# Side-chain swaps in a minibinder against a Kaistia Tat pathway signal sequence domain protein

The starting design is a 92-residue minibinder that lays its first strand alongside a strand of the target, a Tat pathway signal sequence domain protein from Kaistia. All structures and binding effects here are computed predictions, not measurements.

Target sequence: MSVSSDRKRSGLVQSLACVALLAAGTTTALAEGTPRSISIELNGAEANGKACRLSFVVANGLEQSIDDMALELVLFDKEGRVDRFVVVRTAKVPAGKSRVRQFDIPETTCPSIARILVNDVKECAGAGLTPAACAESIQVASRSDIKFEN

Starting design: MSDVIDLVESALEEFLKKRGMKREARKAFKIFKKHYKYYRRKGLGANTSAVIAFKGRRYYTYFFLAEDYVEIYIYDKRRRQLKVYRFKLRRR

Backbone model:
Amino acid sequence: MSVSSDRKRSGLVQSLACVALLAAGTTTALAEGTPRSISIELNGAEANGKACRLSFVVANGLEQSIDDMALELVLFDKEGRVDRFVVVRTAKVPAGKSRVRQFDIPETTCPSIARILVNDVKECAGAGLTPAACAESIQVASRSDIKFEN
Amino acid sequence: MSDVIDLVESALEEFLKKRGMKREARKAFKIFKKHYKYYRRKGLGANTSAVIAFKGRRYYTYFFLAEDYVEIYIYDKRRRQLKVYRFKLRRR
């Protein structure tokens, strides 16, 4: 009848598998503060008539205001094939501020878009900004079913 | 003074028709005009734009429709940007 004590002590060693799984994979994503970055979150996708309306939250963590930034996005279909390239613009995003920008993709259902890639920064206007520097500063996330990658 | 529809037509003719892509220019313009009229009627706010992609035989043509301007981007099939036209919209 002394079954429980020994089993509980040895049994919870298996929680190392939980700890190993948690520690190995997850902490690197959020362990430290972000360096100066431009964070772009695909916050949602919803139908608007025959268009898919994409909502992005652009958070400017740089010291400089972004007067405008033009992004080349690639839309992928459900089979993982390149469907389209589109160019979108952020307009002004002041230093340290966040702005919501919405883009309608006409004649497109939101479920038909599996993934969006930031393929290139075509323009990045602001004091001391270049397309290359802005591209290096971009970090992306998605709150939607659509994957968003850089 | 030309309105934006006429300016876009002229831009597409200047680039595409001049390079032998007359049908491509006409198709791109038809698609632009359809969506432009729709969004001018519905209105776009300062934070909302529409992006129209047209895949032609030789070029990709994109139209960016914003509250107060229209842009045309023309790329080759290797995704090199060849031309950009920008037109401001007048308030009515």

Binder Asn47, Ser49 and Val51 make backbone hydrogen bonds along target Gln102 to Asp104. The binder's sheet covers target Phe85 to Arg89 with Tyr62, Phe64, Tyr73 and Tyr75, while its second helix reaches target Asp104, Pro106 and Glu107. Below, residues belong to the binder unless labelled as the target's.

Step 1. The sequence containing Tyr39Asp, Ser49His and Ala50Met is predicted to bind far more loosely than the starting design, which remains the incumbent. No reliable pose emerges. Helix residue Tyr39 hydrogen-bonds to target Asp104, so an aspartate there may be repelled, though the strand swaps could also contribute.

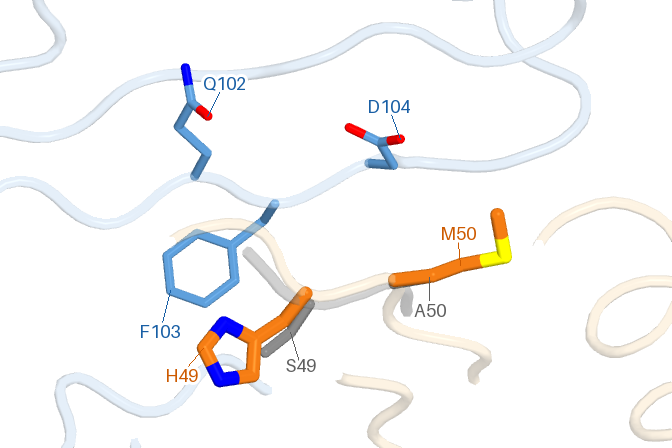
Ser49His and Ala50Met beside target Gln102, Phe103 and Asp104, with old side chains gray, new ones orange and target residues blue. Throughout, dashed lines are the polar contacts of just the one model drawn; the text follows the consensus of the predictions, so the two can differ.

Step 2. According to the prediction, the Tyr39Lys, Ala53Gln and Phe64Tyr variant binds far worse than the incumbent. Lys39 forms a salt bridge with target Asp104, but Gln53 only grazes target Arg84. Tyr64 leaves target Val88, Arg89 and Phe103 to hydrogen-bond with the backbone of target Val87. The new polar contacts may not repay the lost packing.

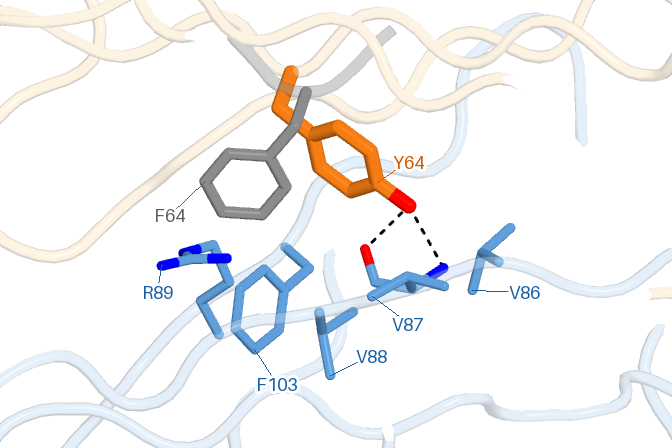
Phe64Tyr with target Val86 to Arg89 and Phe103.

Step 3. The Thr48Lys variant is expected to associate less readily than the incumbent. On the first strand, threonine hydrogen-bonds to target Gln102. Lysine gives this up and lies against the similarly charged target Arg53, an exchange that appears costly in this design.

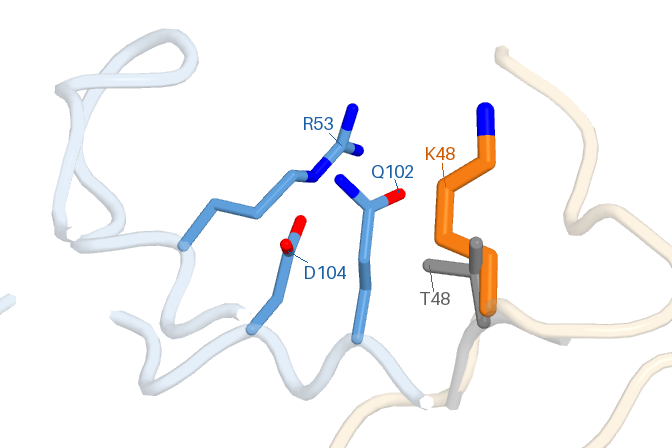
Thr48Lys with target Arg53, Gln102 and Asp104.

Step 4. With Lys34Arg, Thr48Arg and Ser49Tyr, modelled binding is about as tight as before, and the incumbent stays. Arg34 preserves the salt bridge to target Glu107. Arg48 approaches target Arg53 but still hydrogen-bonds to target Gln102, and Tyr49 keeps the backbone pairing while adding contact with target Arg101.

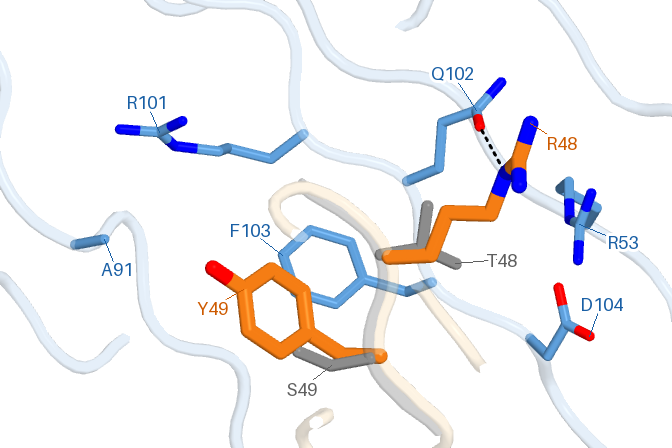
Ser49Tyr and Thr48Arg with target Arg53 and Arg101 to Asp104.

Step 5. The Ala50Glu, Tyr75Arg and Gln81Glu variant is predicted to bind far worse, and cannot be placed on the target with confidence. In the incumbent, third-strand Tyr75 rests against target Val87 and Lys122, while the other swapped residues hardly reach the target. Replacing that ring with a positive charge near a lysine is one possible cause.

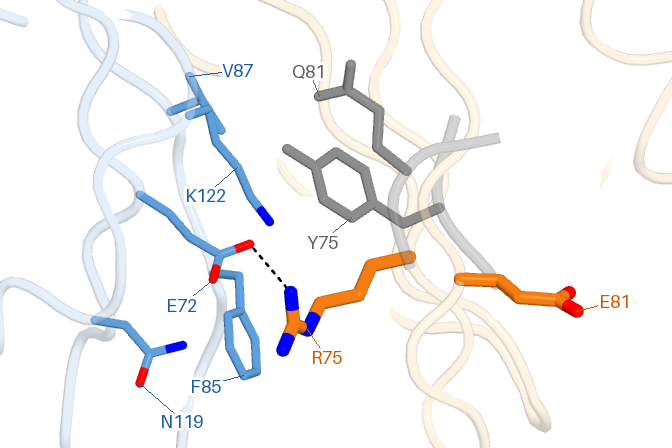
Tyr75Arg and Gln81Glu with target Glu72, Phe85, Val87 and Lys122.

Step 6. The Tyr60Gln, Tyr62Phe and Phe64Leu variant is expected to associate more readily, and becomes the incumbent. All three swaps lie on the second strand. Gln60 and the unchanged Tyr75 gain contact with target Phe85. Phe62 stays on target Phe85 and Val86 without the old hydroxyl's hydrogen bond, and Leu64 keeps target Arg89 but loses target Val88 and Phe103. Better packing around target Phe85 may help, but no swap is isolated.

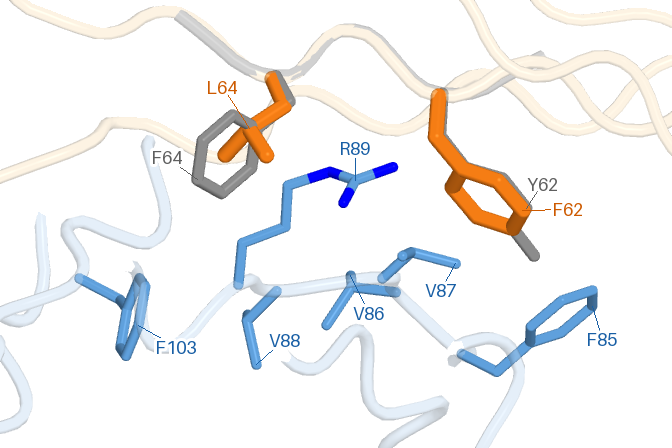
Phe64Leu and Tyr62Phe with target Phe85 to Arg89 and Phe103.

Step 7. The sequence containing Asn47Gln, Val51Ala and Phe62Tyr is computed to bind more loosely than the incumbent. Gln47 keeps the loop's hydrogen bonds, but the smaller Ala51 no longer reaches target Ile105. Tyr62 gains a hydrogen bond to target Glu72, while Gln60 and Tyr75 leave target Phe85. Thinner hydrophobic packing at these sites may outweigh the gains.

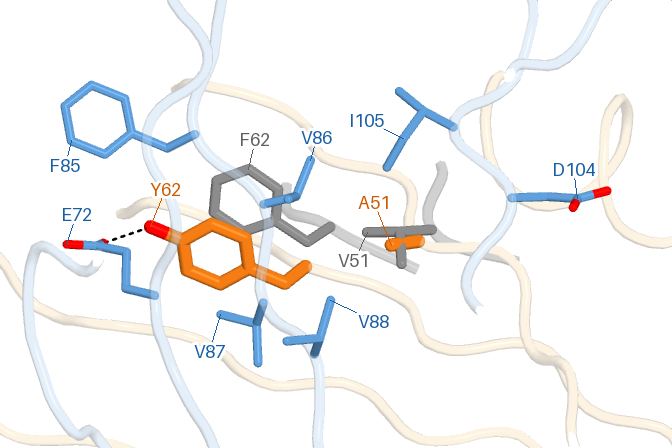
Val51Ala and Phe62Tyr with target Glu72, Phe85, Val86, Asp104 and Ile105.

Step 8. In the prediction, the Lys42Gln, Gln60Tyr and Phe62Tyr variant binds about as well as the incumbent, which is retained. Helix residue Gln42 only brushes target Asn48, Tyr60 makes no lasting contact, and Tyr62 covers target Phe85 to Val87. Since both original tyrosines return without evident cost, Leu64 may matter most in step 6, although Lys42Gln clouds the comparison.

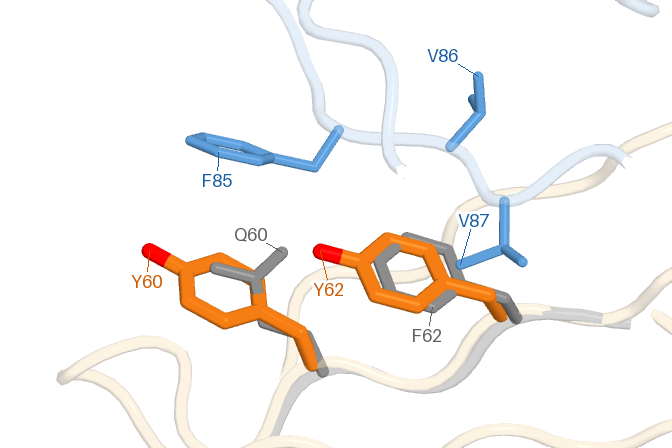
Phe62Tyr and Gln60Tyr with target Phe85, Val86 and Val87.

Step 9. The Asn47His, Ala50Leu and Arg79Val variant is expected to associate far less readily. His47 preserves the hydrogen bonds to target Arg101 and Gln102. Leu50 settles against target Asp104 and Pro106, perhaps displacing Tyr39, which loses its hold on that aspartate. In the loop, Val79 lacks the arginine's contact with target Phe85.

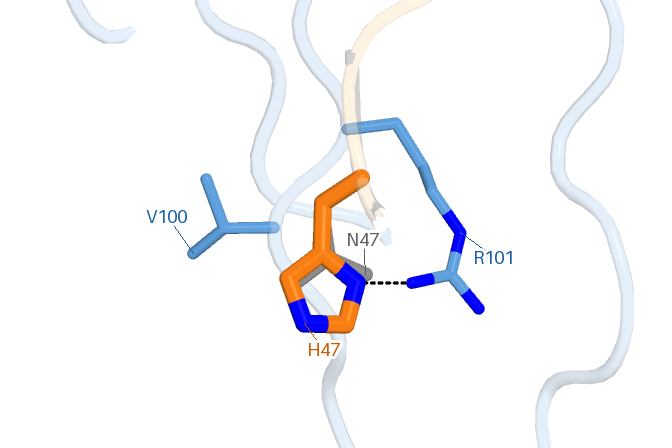
Asn47His with target Val100 and Arg101.

Step 10. With Lys34Arg, Thr48Val and Leu64Ala, predicted binding is far looser. The salt bridge to target Glu107 survives, but the Val48 side chain cannot hydrogen-bond to target Gln102, and Ala64 seems too short to reach target Arg89. His35, Tyr39 and Arg79 also lose packing, so the cost may be shared.

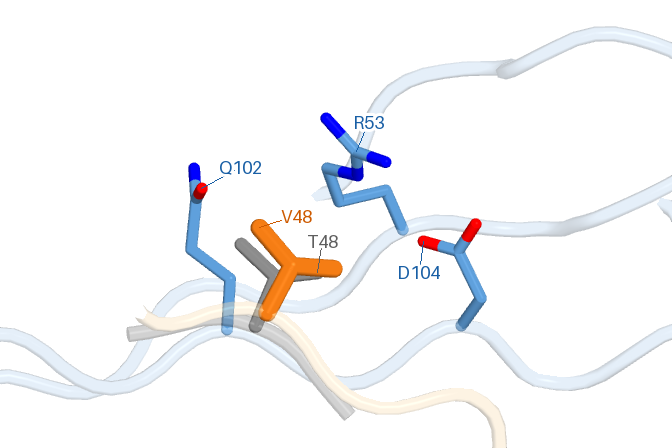
Thr48Val with target Arg53, Gln102 and Asp104.

Step 11. According to the prediction, the Leu64Pro variant binds far worse, with no dependable pose. Proline replaces the leucine resting on target Arg89 and lacks the backbone amide hydrogen used in sheet pairing, so it probably distorts the second strand.

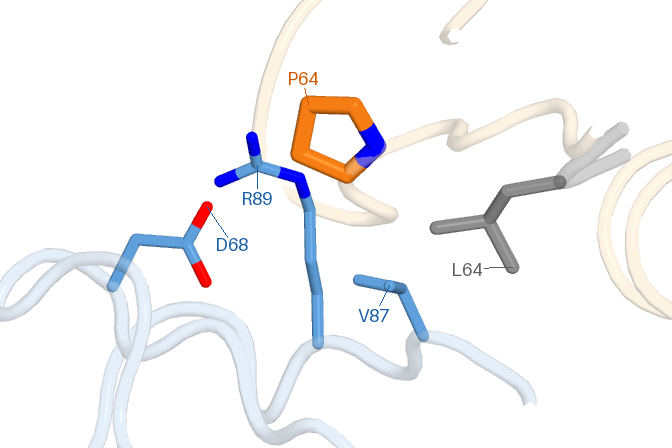
Leu64Pro laid onto the earlier design's pose, with target Asp68, Val87 and Arg89.

Step 12. The Arg79Tyr variant is computed to associate more readily, and becomes the incumbent. Where arginine touches target Phe85 alone, tyrosine also covers target Val82, suggesting that a ring suits this hydrophobic patch. Elsewhere, Lys55 gains a salt bridge to target Asp83, Leu64 reaches target Val88, and Tyr75 hydrogen-bonds to target Glu72, although Gln60 leaves target Phe85.

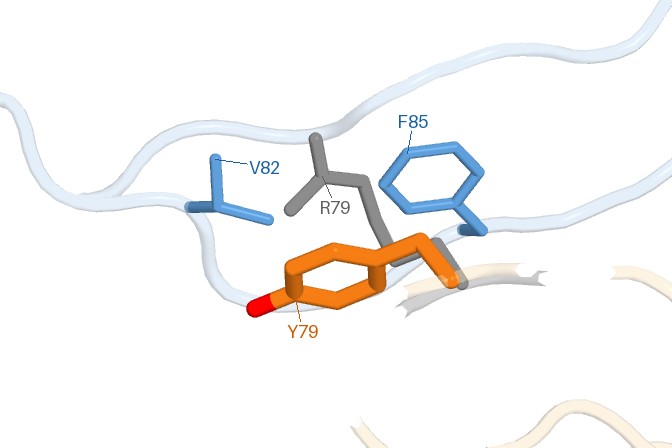
Arg79Tyr with target Val82 and Phe85, the old binder laid onto the new pose.

Step 13. The sequence containing Phe62Tyr, Leu64Phe and Tyr79Arg is predicted to bind far more loosely. Each swap restores a starting residue. Arg79 makes no stable contact, and the links to target Asp83 and Glu72 disappear. Phe64 regains target Phe103, which apparently does not compensate.

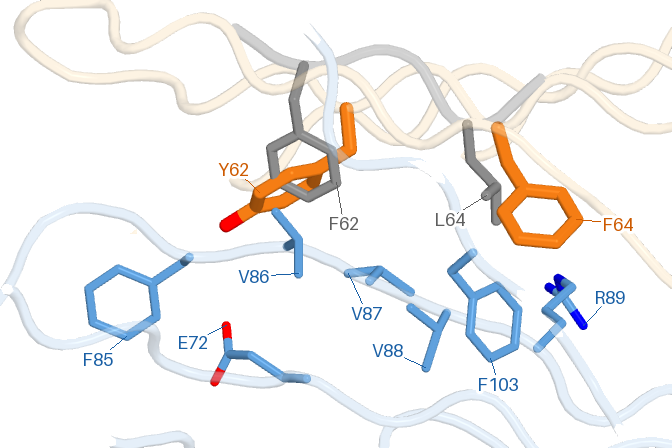
Leu64Phe and Phe62Tyr with target Glu72, Phe85 to Arg89 and Phe103.

Step 14. Thr48Lys, now made on the current incumbent, leaves predicted binding about the same and is not kept. Lysine again loses the hydrogen bond to target Gln102, but here lies against both that residue and target Arg53 without an evident charge clash. This may explain the difference from step 3.

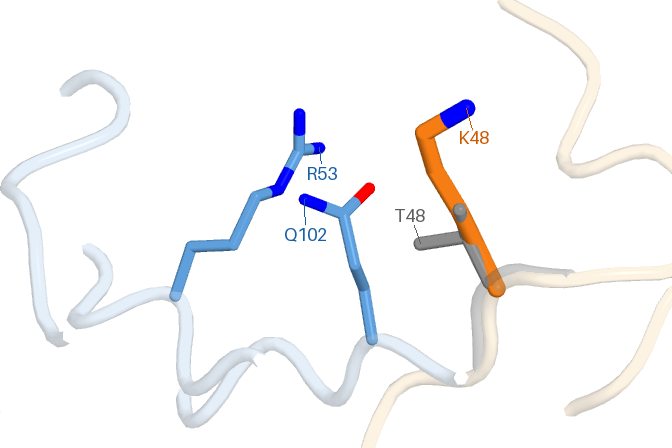
Thr48Lys with target Arg53 and Gln102.

Step 15. The Val51Leu variant is expected to associate about as readily as the incumbent, which stays. Leucine keeps the backbone hydrogen bond to target Asp104 and trades target Ile105 for target Val88 and Phe103, while Leu64 loses target Val88. The packing seems merely redistributed.

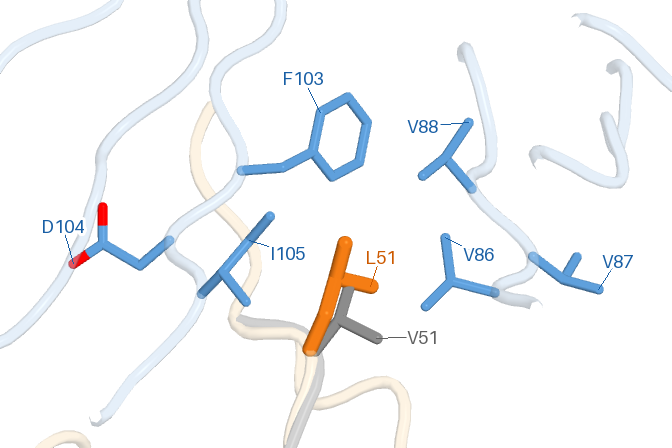
Val51Leu with target Val86 to Val88 and Phe103 to Ile105.

The best design is that of step 12, carrying Tyr60Gln, Tyr62Phe, Phe64Leu and Arg79Tyr. It is predicted to bind far better than the starting design, with a confidently modelled interface.

Final design: MSDVIDLVESALEEFLKKRGMKREARKAFKIFKKHYKYYRRKGLGANTSAVIAFKGRRYQTFFLLAEDYVEIYIYDKRYRQLKVYRFKLRRR

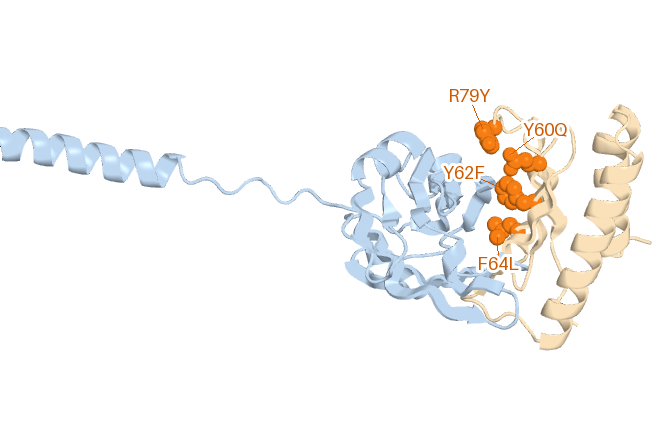
The final complex, with the target pale blue, the binder pale orange and side chains that differ from the start as orange spheres.

The predictions favor a binder that pairs positions 47 to 51 with the backbone of target Gln102 to Asp104 and covers the hydrophobic residues between target Val82 and Val88. Tyrosine at 79 has the clearest individual support. Leucine at 64 is favored on less direct evidence, while 62 can accept phenylalanine or tyrosine, and 51 valine or leucine. Around this core, the favored design keeps Tyr39 on target Asp104, Tyr75 on target Glu72 and Phe85, a positive residue at 34 for target Glu107, and Thr48 on target Gln102. The predictions disfavor proline at 64 and, depending on context, lysine at 48. Combined swaps also caution against alanine at 51 or 64, tyrosine at 64, larger residues at 50, and charges at 39 or 75.